The target is a stage 0 sporulation protein A homolog from Clostridia. Its site is a largely helical surface with adjoining loops, where hydrophobic side chains lie among acidic and basic ones.

Target sequence: MYCIAILTDQKQEGQNCAEYIRNYCTEKKIFPLIEIYQDQEQFFEWTRKTVPAVVLLALPGVSGLNAAEHLRSLYPKCGIIWCSDLDFSLHAFRMRIEYFFMKPMEEQKIKEGLSIWFERSKVI

The binder is an antibody Fv, numbered sequentially along each chain, which starts as: VH: QVQLVQSGAEVKKPGSSVKVSCKASGYTFDLSSDHWVRQAPGQGLEWIGVILADVGFTAYNQKFKGRATITADKSTSTAYMELSSLRSEDTAVYYCARFEFDEELPSWGTVVWGQGTLVTVSS VL: QIQLTQSPSSLSASVGDRVTITCSASSSVFNVYWYQQKPGKAPKAWIYKTSNLESGVPSRFSGSGSGTDYTLTISSLQPEDFATYYCQQFNYNPPTFGGGTKVEIK

Predicted structure:
């Protein structure tokens, strides 16, 4: 049904993020497939077969910026919720990213990002 | 149109340092990444590192880590690259290259190159 | 780190020839950039994101490719096209350049 992907270079962060997504989706009675990737190359190879509905992007620094740009360019309809260690808020605005916030990753911020994406995509 | 103007050629002794400047002129957006690339005589292009001054981010080619320092002064629209512990093999033309964001794409668009700075390292 | 291998490293061609330059990546990338450099000059942006010509680049130039294999083609070589051409990937850190292809007059 829905596929939600998490792209992060930290294993524990990915697991925490997946838990937050599950909490939100259970509350909304939505049951997505959740995929976690730590390697950008593996992630983008996977997207050639399966395009996620939304990506929780938490790669640090320029790696996060490059991934956000590439996602937006390749898959214009794919939602992006971007959590960064750097203040890329203006970049996110210019790339029309659905939701951007600074680390640390907080459950409430993930819920806000998902709510914005679901409302805009009308995937209820 | 953005132009990148670099500081002039330098002759340095082994073991010293050089600091090359790259000043942007003309109309510019705040969203840019300033890269440094060098080219030894008769050789190809070699990436040194990058700064995204508006977010305070730098990254370096592992080959130059510990010797290269990239900084920027946003008030003067100038980026700097300093290379320490110079050796004869550091003799090269050093370029700055700026990636500008293109709002119509939207994504990274054109790349603007500086004119280059020749750094000669000899005893 | 993604290595870009350009082939050939140099070539000699006559005005009017069709020239093809290849850029092979050690692992898959999304796109490449191409730069033209003439002796004693800085590189010029030429093709961005595989196939998009920079402003002022003649229509005889084209770029194509995907995955690991990319090409720059000049359909009918002109005197002003004699230069060295570099490919570059900016998809993954660190950014890397191909070794260059020198196009010389025959």
């Amino acid at each position: 049904m829905y596929c939600i992907a998490i792209l992060t270079d930290q294993k524990q962060e990915g697991q925490n993020c997946a838990e937050y997504i599950r909490n939100y989706c259970t509350e909304k009675k939505i049951f997505p497939l959740i995929e976690i990737y730590q390697d950008q190359e593996q992630f983008f190879e996977w997207t050639r077969k399966t395009v996620p509905a939304v990506v929780l992007l938490a790669l640090p620094g320029v790696s996060g910026l490059n991934a956000a740009e590439h996602l937006r360019s390749l898959y214009p309809k794919c939602g992006i919720i971007w959590c960064s260690d750097l203040d890329f808020s203006l970049h996110a605005f210019r790339m029309r990213i659905e939701y951007f916030f600074m680390k640390p990753m907080e459950e409430q911020k993930i819920k806000e990002g998902l709510s914005i994406w679901f409302e805009r995509s009308k995937v209820i | 149109q953005v132009q990148l103007v670099q500081s002039g050629a330098e002759v340095k002794k082994p073991g010293s340092s050089v600091k090359v400047s790259c000043k942007a002129s003309g109309y510019t957006f705040d969203l840019s990444s300033d890269h440094w690339v060098r080219q030894a005589p008769g050789q190809g292009l070699e990436w040194i590192g990058v700064i995204l001054a508006d977010v305070g981010f730098t990254a370096y080619n592992q080959k130059f880590k510990g010797r290269a320092t990239i900084t920027a002064d946003k008030s003067t629209s100038t980026a700097y690259m300093e290379l320490s512990s110079l050796r004869s093999e550091d003799t090269a033309v050093y370029y700055c290259a700026r990636f500008e964001f293109d709002e119509e794409l939207p994504s990274w668009g054109t790349v603007v190159w500086g004119q280059g700075t020749l750094v000669t390292v000899s005893s | 780190q993604i290595q870009l291998t350009q082939s050939p490293s140099s070539l000699s061609a006559s005005v009017g020839d069709r020239v093809t330059i290849t850029c092979s990546a050690s692992s898959s990338v999304f796109n490449v950039y191409w730069y033209q450099q003439k002796p004693g000059k800085a590189p010029k942006a030429w093709i961005y994101k595989t196939s998009n010509l920079e402003s002022g680049v003649p229509s005889r130039f084209s770029g194509s490719g995907s995955g690991t294999d990319y090409t720059l083609t000049i359909s009918s070589l002109q005197p002003e096209d004699f230069a060295t051409y570099y490919c570059q990937q900016f998809n993954y850190n660190p950014p890397t350049f191909g070794g260059g292809t020198k196009v010389e007059i025959k």

Binder residues are marked heavy or light, and all others belong to the target. Each trial mutates the incumbent, the best design so far. All structures, and all gains, losses and ties in binding, are computed rather than measured.

With heavy V55I in place, the target is predicted to be engaged less well than by the starting design. The valine, in CDR-H2, rests against F88 in a target loop. Isoleucine adds only a methylene group, which may be awkward to accommodate, but the variant cannot be placed reliably enough to tell.

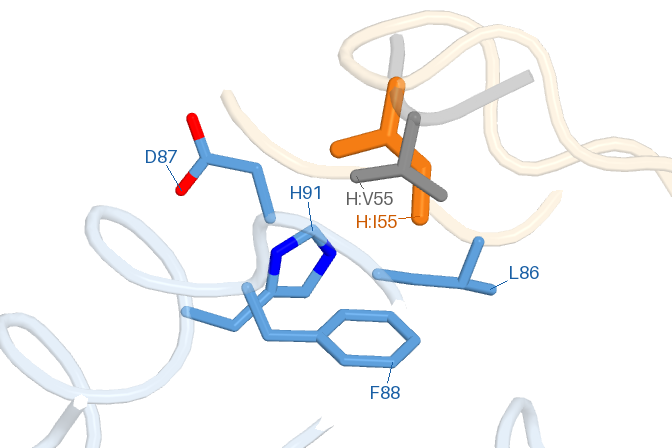
Heavy V55I near target L86, D87, F88 and H91, with the old side chain gray, the new one orange and target residues blue. Each close-up shows one of several predicted models, with close polar atoms joined by dashes; the description keeps to bonds found in a majority of the models.

In predicted binding, the light F90N variant is impaired. This CDR-L3 phenylalanine only grazes target N66, and the asparagine variant has no dependable bound structure. So slight a contact does not explain the loss, and the starting design remains the incumbent.

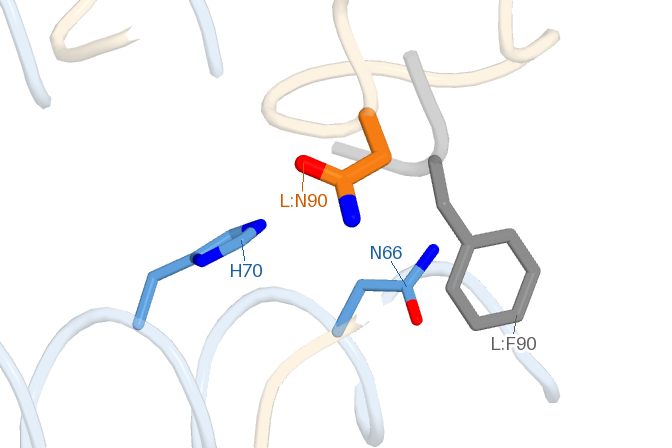
Light F90N beside target N66 and H70.

If the binder undergoes heavy L52P and heavy F57W, its complex is expected to form far less readily. In the incumbent, these CDR-H2 residues cover a hydrophobic patch, the leucine meeting target V62 and F88 and the phenylalanine meeting V62 and L86. Proline could distort the backbone and tryptophan could crowd the patch, but the variant's placement is uncertain and neither mutation can be blamed alone.

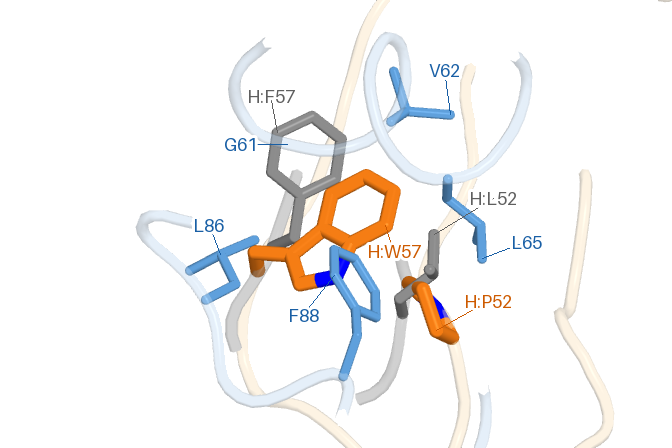
Heavy L52P and F57W with target G61, V62, L65, L86 and F88.

For the variant combining heavy W108R and light S28R, we would expect much weaker binding than the incumbent's. Heavy W108, in CDR-H3, lies against target L65 and E69, while light S28, in CDR-L1, hydrogen-bonds to E45. Arginines might seem suited to these glutamates, yet no credible complex emerges. Nearby opposite charge may be a poor substitute for aromatic packing or a short hydrogen bond.

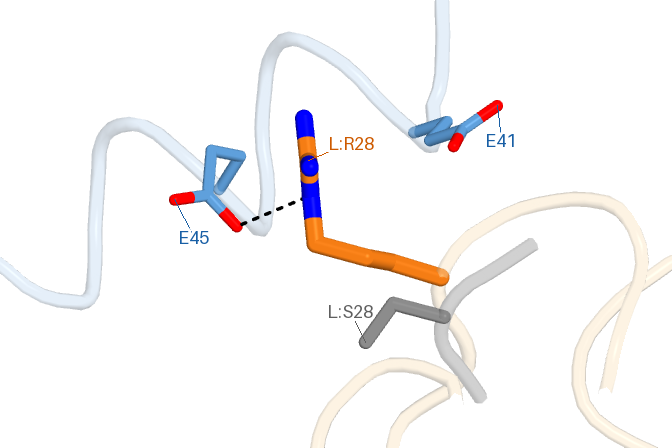
Light S28R near target E41 and E45.

The light F30H variant is expected to bind far less avidly than the incumbent. The CDR-L1 phenylalanine sits against target F44, H70 and L74. Histidine keeps a ring but is smaller and more polar, which plausibly suits this largely nonpolar surface less well, although its own contacts cannot be assigned with confidence.

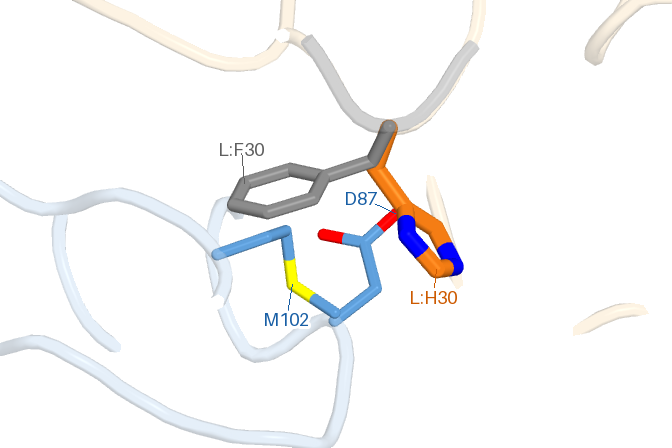
Light F30H, with the old binder laid onto the new pose and target D87 and M102 drawn.

With light Y92F and light P95A in place, predicted engagement is far better, and this variant becomes the incumbent. In CDR-L3, light Y92 lies against target Q40 and E41, whereas the phenylalanine, lacking the hydroxyl, only brushes Q40 and N66. Light position 95 makes no lasting target contact before or after. The gains appear nearby, as light F30 packs against N66 and the backbones of light F90 and N91 hydrogen-bond to it. The loop may settle better around this asparagine, though the trial does not separate the two mutations.

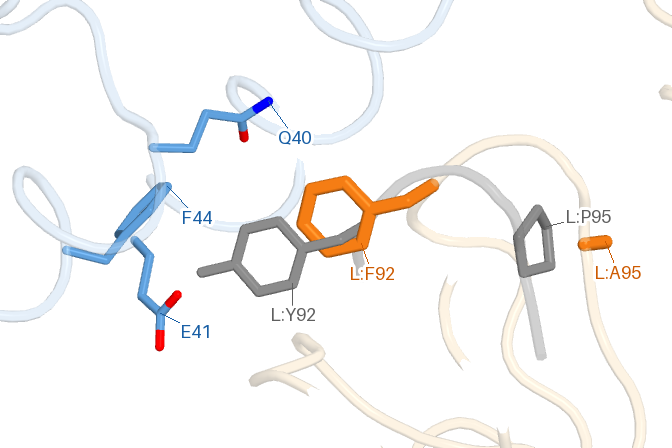
Light Y92F and P95A with target Q40, E41 and F44.

Modelled binding improves with light F90P, which is carried forward. The backbone hydrogen bond from this position to target N66 gives way to a marginal contact, and heavy W108 loses a backbone hydrogen bond to E69, so the contacts do not account for the gain. Proline may favor a useful loop shape in a way that asparagine, tried in the earlier background, does not.

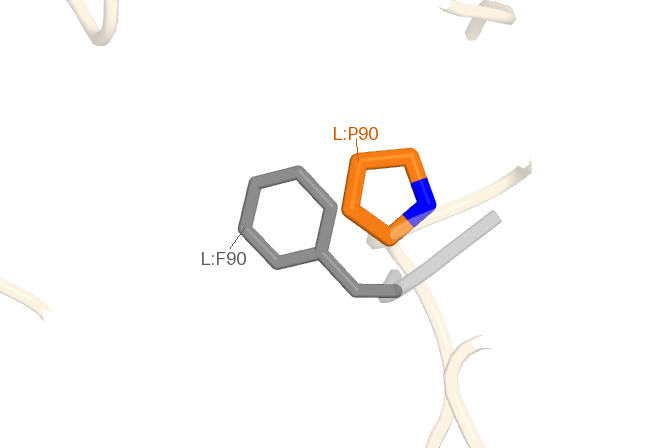
Light F90P, with no target residue close enough to be drawn.

If the binder acquires heavy F57V and light F30Q, the complex is predicted to form far less readily. The incumbent's heavy F57 covers target V62 and L86, and its light F30 now contacts F44, N66, A67 and H70. The variant has no well-defined binding geometry. Removing aromatic surface from both patches is a likely cause, with the share of each unknown.

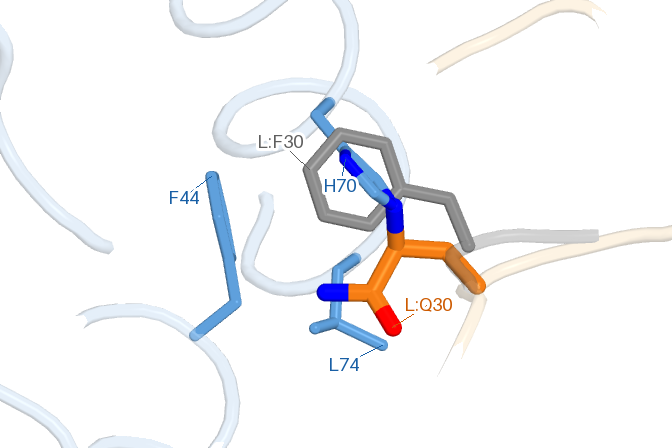
Light F30Q, with the old binder laid onto the new pose and target F44, H70 and L74 drawn.

For heavy P106L together with light N93Q, we would expect binding on par with the incumbent's, and the pair is not retained. In CDR-H3, the proline contacts target R94 and M95, while leucine meets R96 instead, and heavy E103 loses its packing against R94. Light position 93 skims V62 with either amide. The tie suggests some tolerance at these positions, unless opposing effects cancel.

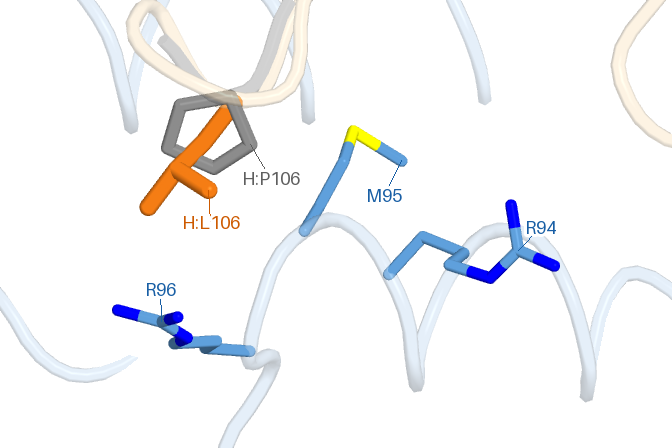
Heavy P106L near target R94, M95 and R96.

The light F92V variant is predicted to bind less avidly than the incumbent. Both side chains make only glancing contact with target Q40, so the contacts offer no explanation. The ring may help support CDR-L3 in a way that the small, branched valine cannot.

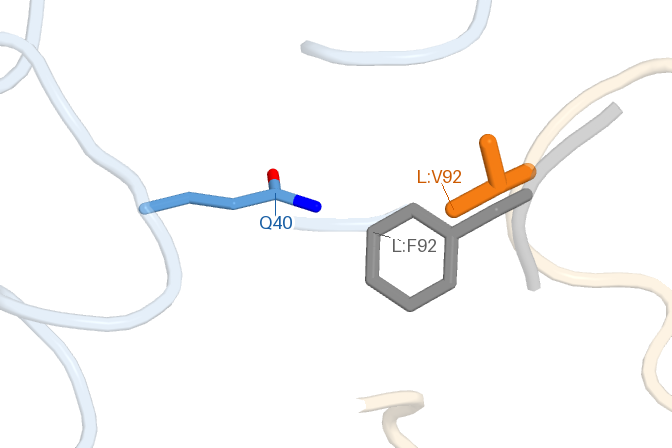
Light F92V beside target Q40.

With heavy P106R and heavy S107G in place, the target is predicted to be better engaged, and both mutations enter the incumbent. Heavy position 106 trades contact with target R94 and M95 for packing against R96, despite the like charges. The serine's packing against E69 dwindles to a faint contact with glycine. Meanwhile, heavy F101 gains packing against L65 and H91 and a backbone hydrogen bond to R94. Removing proline and adding glycine may free CDR-H3 to seat that phenylalanine more fully, but the credit belongs to the pair.

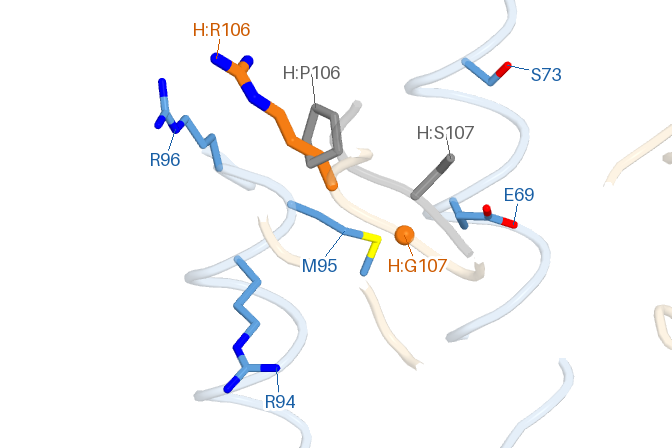
Heavy P106R and S107G with target E69, S73, R94, M95 and R96.

Computed binding is severely impaired in the variant carrying heavy L31E and light F30S. Heavy L31, in CDR-H1, lies against target L90, H91 and R94, with a backbone hydrogen bond to H91. Glutamate keeps the L90 and H91 packing and forms a salt bridge with R94, but lacks that hydrogen bond. Serine at light 30 retains only H70, giving up F44, N66 and A67. Heavy W108 also loses its hydrogen bond to N66, among other shifts. The new salt bridge apparently cannot offset the combined losses.

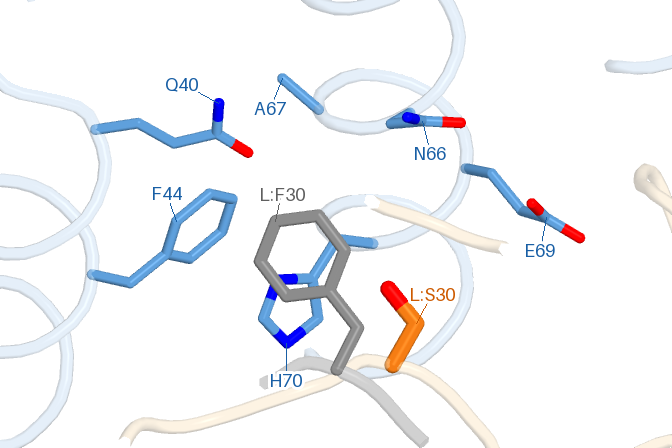
Light F30S with target F44, N66, A67, H70 and neighboring residues.

If the binder undergoes heavy V55M and heavy F57S, its complex is expected to form far less readily. Methionine keeps the valine's contacts with target L86 and F88 and also reaches D87. Serine, however, scarcely meets L86, where phenylalanine covers G61, V62 and L86. Heavy L52 and light F92 gain some packing, but heavy F101 loses its L65 contact and its hydrogen bond to R94. Uncovering the hydrophobic patch is a plausible cause, although the serine is not tested alone.

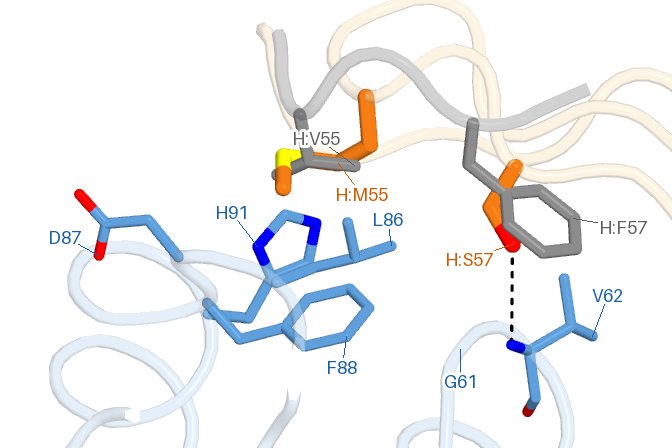
Heavy V55M and F57S with target G61, V62, L86, D87, F88 and H91.

For the heavy F57I variant, we would expect weaker binding than the incumbent's. Isoleucine still meets target V62 and L86 but no longer reaches G61. Heavy F101 again loses its L65 contact and R94 hydrogen bond, while heavy E103 gains a salt bridge with R96. This single mutation suggests that the patch needs the shape of phenylalanine as well as its hydrophobicity.

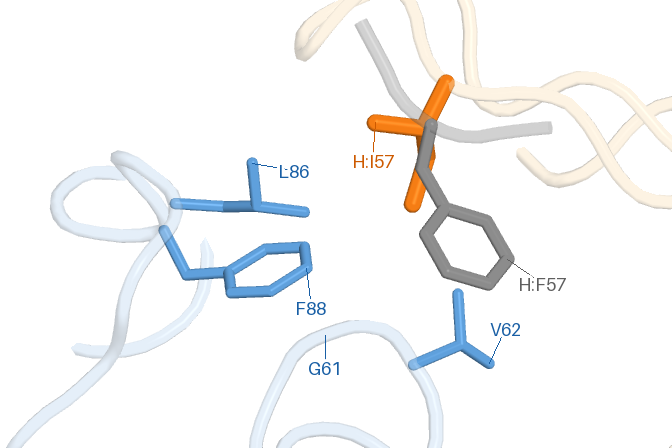
Heavy F57I beside target G61, V62, L86 and F88.

The heavy R106W variant is expected to bind about as well as the incumbent, which stays unchanged. Tryptophan keeps the packing against target R96, removes the like-charge pairing and adds contact with R72, while heavy F57 loses contact with G61. Since such different side chains fare alike, charge at this position appears not to be decisive.

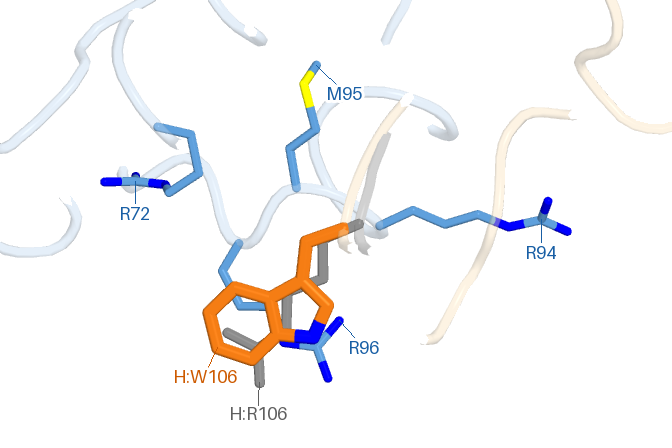
Heavy R106W with target R72, R94, M95 and R96.

The best design overall carries heavy P106R and S107G with light F90P, Y92F and P95A. It is predicted to bind far better than the start, and its interface is modelled with confidence.

Final sequence: VH: QVQLVQSGAEVKKPGSSVKVSCKASGYTFDLSSDHWVRQAPGQGLEWIGVILADVGFTAYNQKFKGRATITADKSTSTAYMELSSLRSEDTAVYYCARFEFDEELRGWGTVVWGQGTLVTVSS VL: QIQLTQSPSSLSASVGDRVTITCSASSSVFNVYWYQQKPGKAPKAWIYKTSNLESGVPSRFSGSGSGTDYTLTISSLQPEDFATYYCQQPNFNPATFGGGTKVEIK

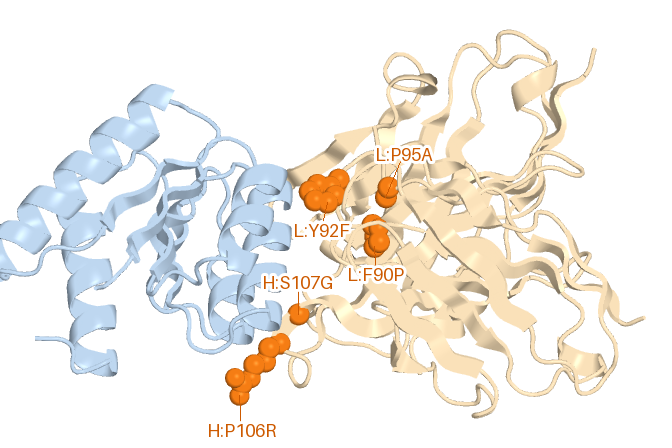
The whole final complex, with the target pale blue, the binder pale orange and side chains that differ from the start as orange spheres.

For this target, the predictions favor well-fitted hydrophobic side chains supported by polar contacts. Phenylalanine is preferred at light 30, against target F44, N66, A67 and H70, and at heavy 57, against G61, V62 and L86, with aliphatic heavy L52 and V55 alongside. Heavy L31 and F101 cover the region around H91 and R94, and heavy W108 spans L65 and E69. Target N66 hydrogen-bonds to heavy W108 and the backbone of light N91, while E69 pairs with light K49, although these roles are not tested singly.

The favored loop residues touch the target little and may act through conformation: proline, phenylalanine and alanine at light 90, 92 and 95, and glycine at heavy 107, next to a position that accepts arginine or tryptophan. The predictions disfavor smaller or polar replacements at light 30 and heavy 57, isoleucine at heavy 55, asparagine at light 90 and valine at light 92, and they give no support to trading hydrophobic packing for a prospective salt bridge.